The target is a TAZ-type domain-containing protein from Agaricomycetes: MCQRMADGTRWLKCMHFQRHMITAIVDCNSRRCTRSLRHPRECRQPTCLQNFGDEIQRDIDKVDEYCFACRAAQARAARDAAASSS

The starting binder is a nanobody, numbered sequentially along its chain: DVQLVESGGGLVQPGGSLRLSCAASGRTFSDYAMGWFRQAPGKEREFVVAILWGGNPLDAVSLEGRFTISRDNAKNTVYLQINSLRPEDTAVYYCASLRLRPILYLNAPDNYDYWGQGTLVTVSS

A model of the two together, with the target as the first chain:
Amino acid sequence: MCQRMADGTRWLKCMHFQRHMITAIVDCNSRRCTRSLRHPRECRQPTCLQNFGDEIQRDIDKVDEYCFACRAAQARAARDAAASSS
Amino acid sequence: DVQLVESGGGLVQPGGSLRLSCAASGRTFSDYAMGWFRQAPGKEREFVVAILWGGNPLDAVSLEGRFTISRDNAKNTVYLQINSLRPEDTAVYYCASLRLRPILYLNAPDNYDYWGQGTLVTVSS
Repeated sequence: MCQRMADGTRWLKCMHFQRHMITAIVDCNSRRCTRSLRHPRECRQPTCLQNFGDEIQRDIDKVDEYCFACRAAQARAARDAAASSS
Repeated sequence: DVQLVESGGGLVQPGGSLRLSCAASGRTFSDYAMGWFRQAPGKEREFVVAILWGGNPLDAVSLEGRFTISRDNAKNTVYLQINSLRPEDTAVYYCASLRLRPILYLNAPDNYDYWGQGTLVTVSS
């Protein structure tokens, strides 16, 4: 499968990646992948791959914090724990 | 304008190692991808490895694990390390730069804006 390259922030306490933009594509060079430059223009077969593979991530910014999703999950867990103990 | 000058090619024995250099001049800072391609006689130009300028070497995309890319920020120079050299690695190796644009294919030669003149690597028996 073709892979997208992305620039983003690495949140160092959870190691999660926050994508800001896609910067490039790595062509898998498969004729059966619709994202590849090798895919025949006339091909209309629905069985050809249409999805990108794993994203190649470039950490253009690194922040020594939990990402926003992780912080939200921690806050929910704290509320749920507090509600259970009372 | 960007000018690219490759160096470090030569004759090596199978199993050996070689480090190629690509010195970039002009405006080659931060937003360029740098790539290495090679062309053996009678073959199409083949993607070897690429890295974004300022990027982590782990963000590199390579043909095989024998090829490693790195950079020297002080010298505006990108290096290609070739290990475990084989006769099929004999080719002219080209350095190229790719300015950030929408819909870029990193391993497609036609996407690269600037090219060096090449350096010959010969792996003899």

Every structure here is predicted, and each verdict on binding is computed from those structures rather than measured.

The starting design, our first baseline, has no reliable pose, so no contacts can be assigned to D59 in CDR2 or L106 in CDR3. Would D59Q/L106I be expected to raise or lower binding?

Prediction: Raise it, most likely, and this mutant becomes the baseline. I106 lies against target V26 and forms a backbone-to-backbone hydrogen bond with target I25, while Q59 grazes target I56 and Q57. Isoleucine's branched side chain favors an extended backbone, which may help it pair with the target strand, though either mutation could be responsible.

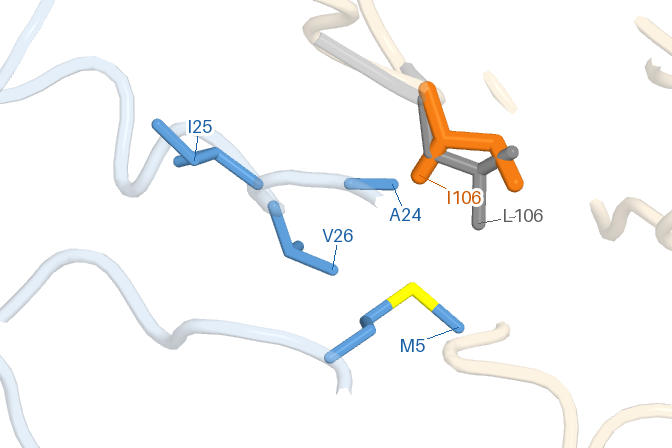
L106I beside target M5, A24, I25 and V26, with the old side chain gray, the new one orange and the target blue. Each close-up shows one of several predicted models, with close polar atoms joined by dashes; the text counts only contacts that most of the models share.

In CDR2, L52 brushes target M5, T23 and R58. In CDR3, L104 rests on target A24 and pairs backbones with I25, while Y105 covers target I25, D27 and L37 and hydrogen-bonds to the R35 backbone. Suppose you need a binder at least as good as the baseline: does L52Y/L104I/Y105F clear that bar?

Prediction: No, it falls short, and no dependable pose emerges. Phenylalanine lacks tyrosine's hydrogen-bonding hydroxyl, but the other mutations may contribute too.

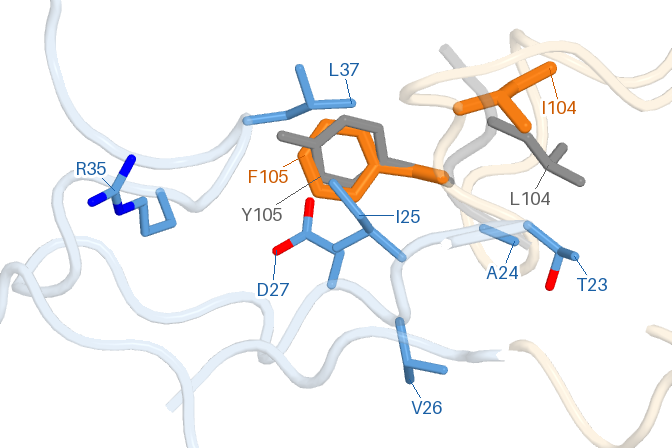
Y105F and L104I near target A24, I25, D27, R35 and L37.

CDR2's N56 has no lasting contact, its neighbor L58 skims target R58, and Y105 spans target I25, D27 and L37. Would N56I/L58I/Y105V bind less well than the baseline?

Prediction: Yes, far less well, with no trustworthy pose. Valine probably cannot reach across the surface that the ring covers, although its effect is not isolated here.

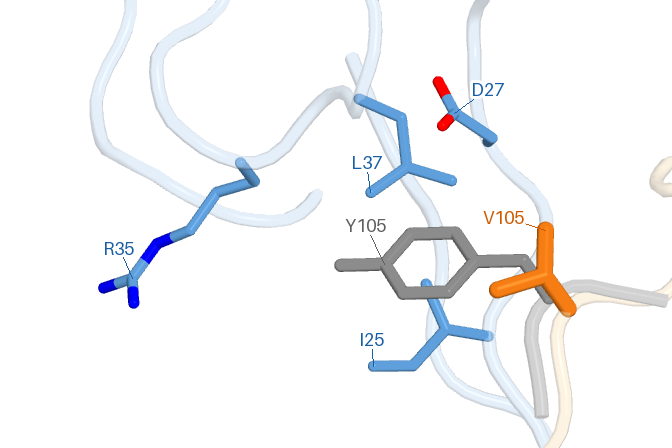
Y105V near target I25, D27, R35 and L37.

Besides L52's light contacts and L104's hold on target A24 and I25, consider N107 in CDR3, which lies against target V26 and D27 and hydrogen-bonds to the D27 backbone. How would L52I/L104F/N107K change engagement with the target?

Prediction: It weakens engagement and leaves the pose uncertain. A ring at 104 may crowd the paired strands, or lysine may be too long to replace asparagine's hydrogen bond.

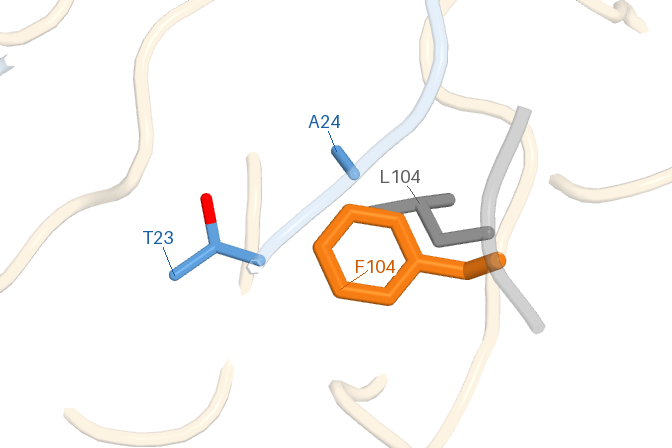
L104F overlaid near target T23 and A24.

L104 and Y105 sit side by side, meeting target A24 and I25, with the tyrosine extending to D27, R35 and L37. Is it true that L104F/Y105S would impair recognition?

Prediction: True, recognition would be impaired, and the model finds no firm pose. Serine keeps a hydroxyl but gives up the ring's reach and packing surface, which may add to any cost of L104F.

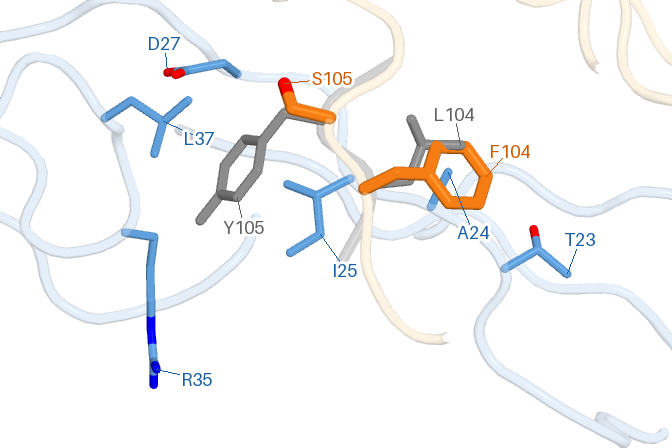
L104F and Y105S overlaid near target A24, I25, D27, R35 and L37.

L58 only skims target R58, whereas Y105 and N107 both pack around target D27 and hydrogen-bond to the target backbone. Would L58Y/Y105R/N107W raise or lower binding?

Prediction: Neither; binding would likely stay about the same, and the baseline stands. The binder adopts a different pose, with W107 against target N29, R105 just reaching D27, and Y58 brushing target Q3 and V26. The tie therefore says little about whether these side chains suit the earlier pose.

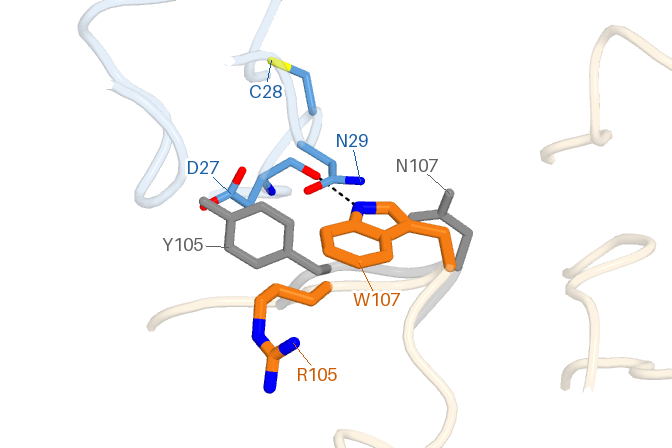
N107W and Y105R near target D27, C28 and N29, with the old binder laid onto the new pose.

Y32 in CDR1 makes no persistent contact, while N107 holds target V26 and D27. Does Y32D/N107K at least match the baseline?

Prediction: No, it falls short, without a reliable pose. Lysine might seem a natural partner for target D27, but asparagine bonds to that residue's backbone, so a short amide may matter more than opposite charge. Y32D could also share the blame.

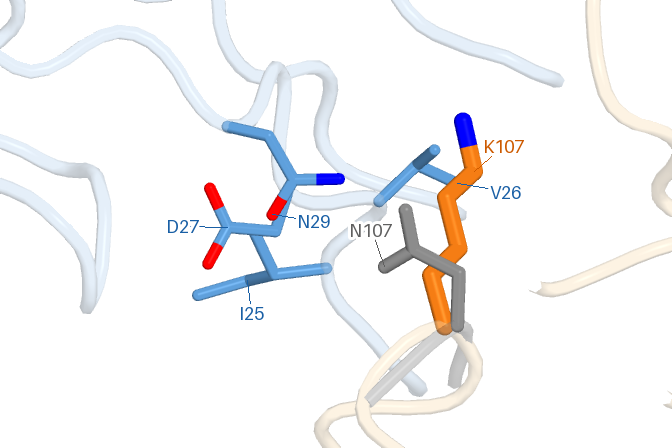
N107K overlaid near target I25, V26, D27 and N29.

L58 in CDR2 has only its glancing contact with target R58. Would the L58W mutant bind less well than the baseline?

Prediction: No, it would bind better, and it becomes the baseline. W58 packs against target M5, A6, I56, Q57 and R58. This lone mutation earns the credit, probably because the broad indole ring covers surface that leucine could not reach.

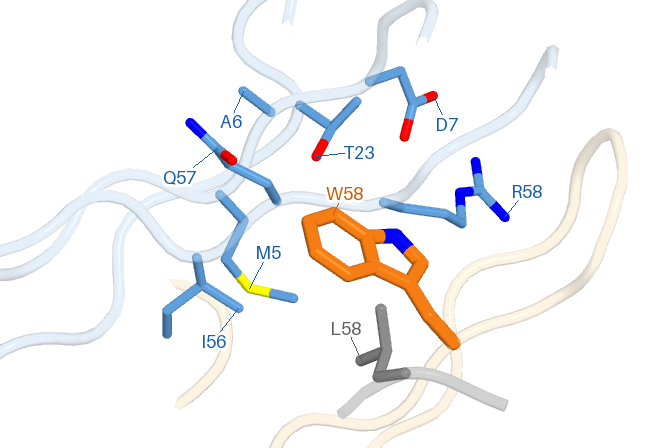
L58W among target M5, A6, I56, Q57 and R58.

P109 and D110 in CDR3 have no stable contact with the target. How would P109D/D110Q change engagement?

Prediction: It weakens engagement sharply, and the pose is no longer dependable. Direct contacts do not explain this; proline's rigidity may help shape the neighboring stretch that binds.

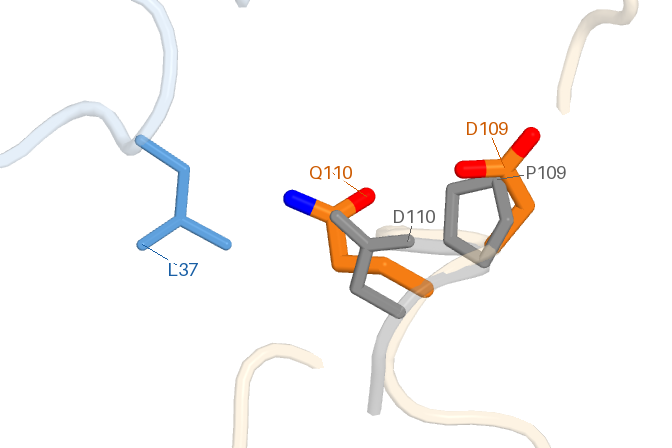
D110Q and P109D near target L37.

Y105 still lies across target I25, D27 and L37, hydrogen-bonded to the R35 backbone. Is it true that Y105F alone would impair recognition?

Prediction: True, and severely, with no convincing pose left. Only the hydroxyl has been removed, which suggests that this baseline relies on its hydrogen bond.

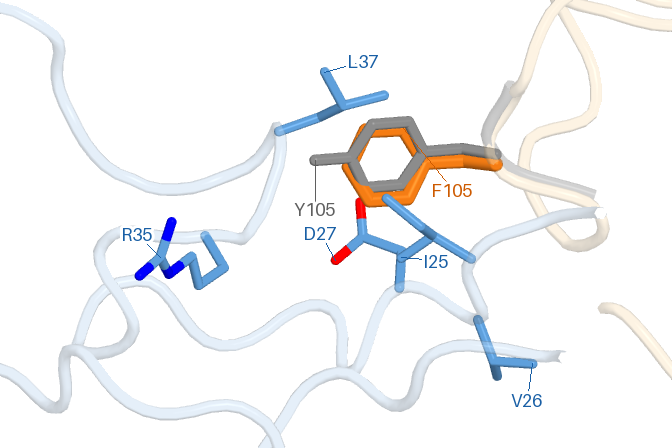
Y105F beside target I25, V26, D27, R35 and L37.

In CDR2, the backbone of G54 hydrogen-bonds to target R58, and G55 lightly touches the same residue. Would G54E/G55P raise or lower binding?

Prediction: Lower it, most likely, and the pose becomes uncertain. Glycine permits backbone angles that other residues resist, proline especially, so the loop may lose the shape that meets the arginine. Glutamate's opposite charge does not appear to compensate.

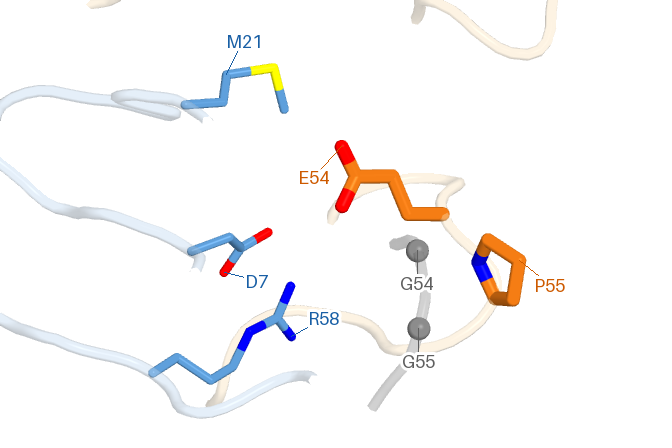
G54E and G55P near target D7, M21 and R58.

N107 combines packing on target V26 and D27 with its hydrogen bond to the D27 backbone. Is the N107L mutant at least as good as the baseline?

Prediction: No, it falls far short, and no firm pose is found. Leucine is similar in size but its side chain cannot hydrogen-bond, pointing to the amide as important in this pose.

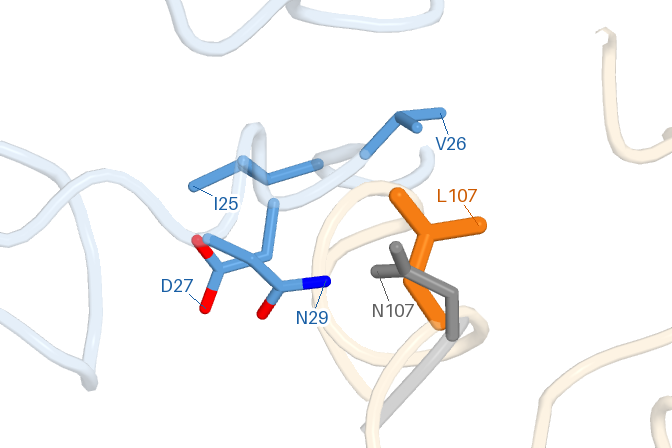
N107L overlaid near target I25, V26, D27 and N29.

F29 in CDR1 and L98 in CDR3 make no consistent contact, and CDR3's I103 grazes target I25. Would F29Y/L98A/I103V bind less well than the baseline?

Prediction: No, it would bind better, and it takes over as the baseline. Y29 and A98 still lack steady contacts, and V103 still grazes target I25. Elsewhere, L52 settles against target R58, framework V61 against target M5, and R101 pairs backbones with target T23. Framework E44 loses its salt bridge to target R38, and W58 its packing on target M5 and I56. The benefit seems indirect, perhaps through loop positioning, and cannot be assigned to one mutation.

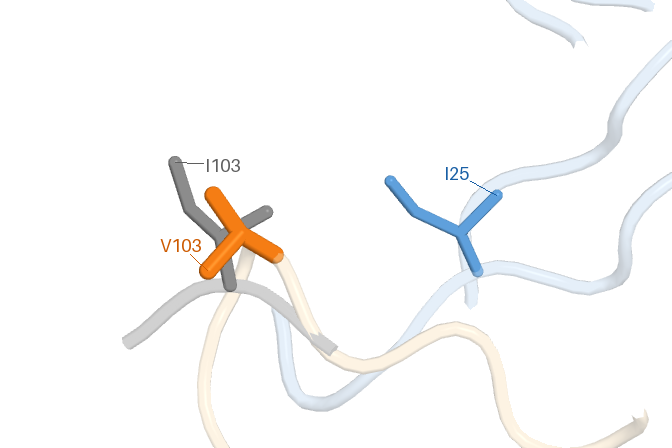
I103V beside target I25.

W53 in CDR2 and D110 in CDR3 have no lasting contacts, while CDR3's R101 pairs backbones with target T23. How would W53I/R101T/D110Q change engagement?

Prediction: It leaves engagement about unchanged, so the baseline stays. T101 keeps the bond to target T23, as suits an interaction made by the backbone. I53 has no steady contact and Q110 brushes target L37. E44 regains its salt bridge to target R38, while L52 stops packing on target R58.

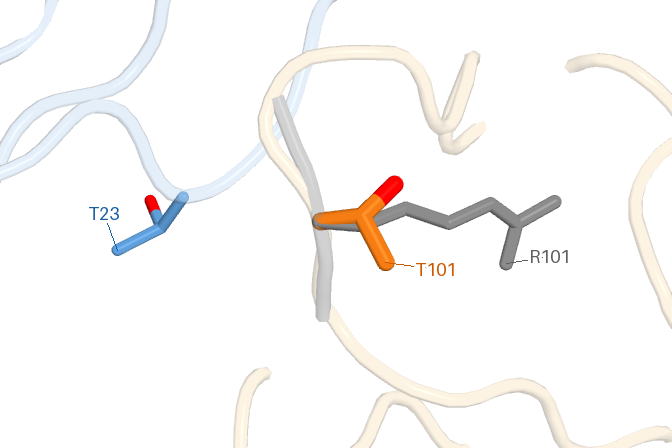
R101T beside target T23.

Neither D31 in CDR1 nor D110 in CDR3 touches the target consistently. Is it true that D31I/D110Q would impair recognition?

Prediction: Not true; recognition would improve, making this the baseline. I31 has no steady contact and Q110 only brushes target L37. However, Y32 now hydrogen-bonds to the target T23 backbone, V103 packs on target I25, and E44 bridges to target R38. Lost are L52's packing on target R58, R101's bond to target T23 and P102's packing on target I22. Removing negative charges may let the loops settle differently, but neither mutation is tested alone.

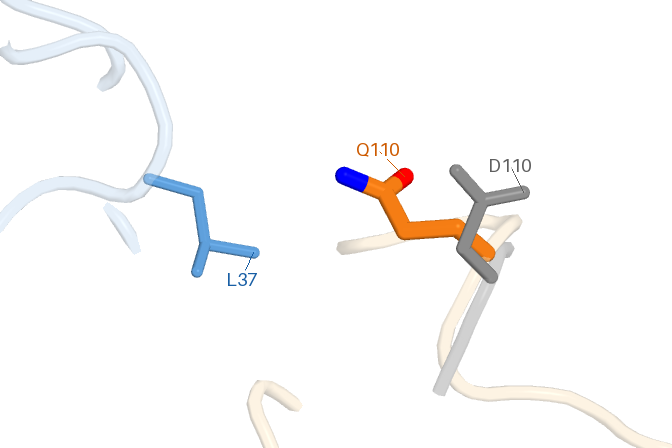
D110Q near target L37.

Y32 now hydrogen-bonds to the backbone of target T23, and Y105 to that of target R35. Would Y32A/Y105F raise or lower binding?

Prediction: Neither; binding would likely hold about level, and the baseline is kept. Both hydrogen bonds vanish, as does V103's packing on target I25, but F105 still covers target I25, D27 and L37. Since Y105F was so costly earlier, the hydroxyl's value seems to depend on the rest of the binder. The contacts do not show what compensates here.

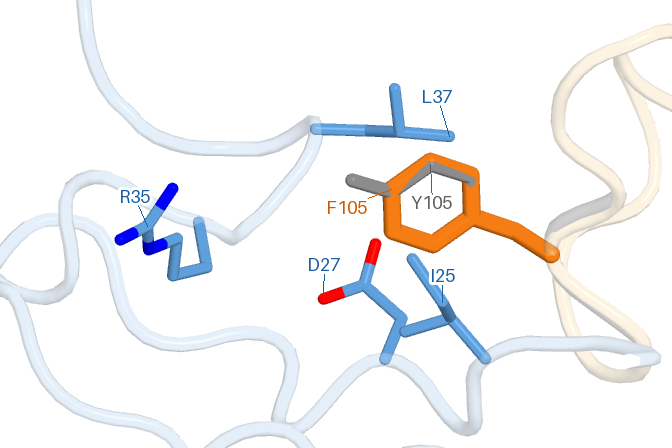
Y105F beside target I25, D27, R35 and L37.

L52 rests on target M5, while I106 packs against target M5 and V26 and pairs backbones with I25. Does L52H/I106L do at least as well as the baseline?

Prediction: No, it falls far short and has no reliable pose. Polar histidine may suit the methionine poorly, and restoring leucine at 106 may loosen the strand pairing. The two effects cannot be separated.

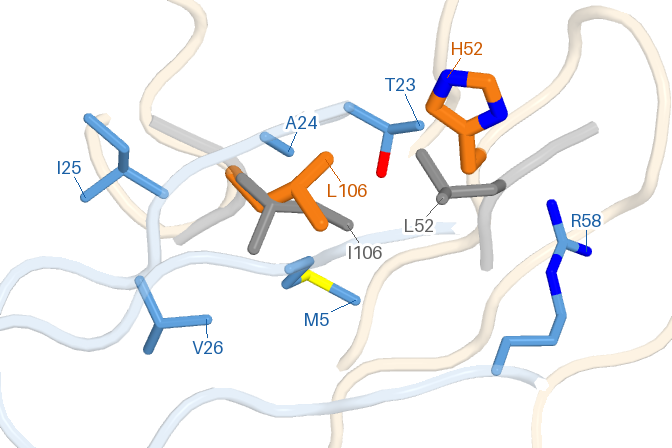
I106L and L52H near target M5, I25, V26 and R58.

The best design carries F29Y/D31I/L58W/D59Q/L98A/I103V/L106I/D110Q. It has a confidently modelled interface and is predicted to bind far better than the start: DVQLVESGGGLVQPGGSLRLSCAASGRTYSIYAMGWFRQAPGKEREFVVAILWGGNPWQAVSLEGRFTISRDNAKNTVYLQINSLRPEDTAVYYCASARLRPVLYINAPQNYDYWGQGTLVTVSS

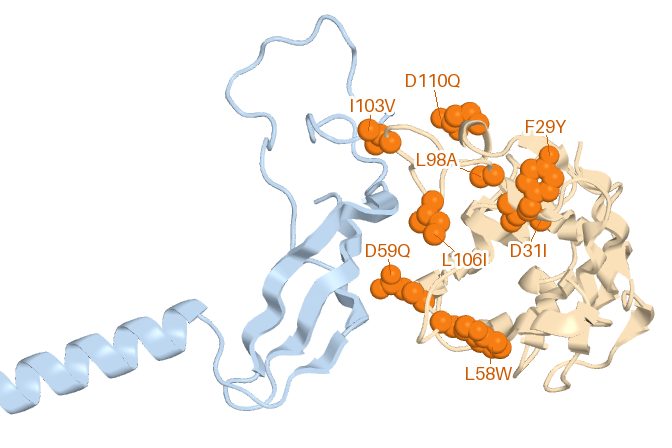
The final complex, with the target pale blue, the binder pale orange and side chains that differ from the start as orange spheres.

The predictions favor a binder whose CDR3 runs along the target's A24–V26 strand, with L104 and I106 pairing backbones with target I25 and V103 packing beside them. Aliphatic side chains suit these positions. Position 105 is best served by an aromatic ring across target I25, D27 and L37, with tyrosine the safer choice because it also bonds to the R35 backbone. Position 107 favors asparagine's small amide against the target D27 backbone.

Target M5 and V26 offer a nonpolar patch, met by binder L52, V61 and I106. Target R58 takes hydrogen bonds from the backbones of binder G54 and P57, while Q59 packs on it and on M5. Tryptophan at binder position 58 helps when introduced, although it is not among the final design's main contacts. Y32's bond to target T23 and E44's salt bridge to target R38 look less essential.

The predictions argue against small side chains at 105 and leucine or lysine at 107. They also suggest caution in replacing L52, L104, I106, the G54–G55 pair or P109, though those were only changed alongside other residues.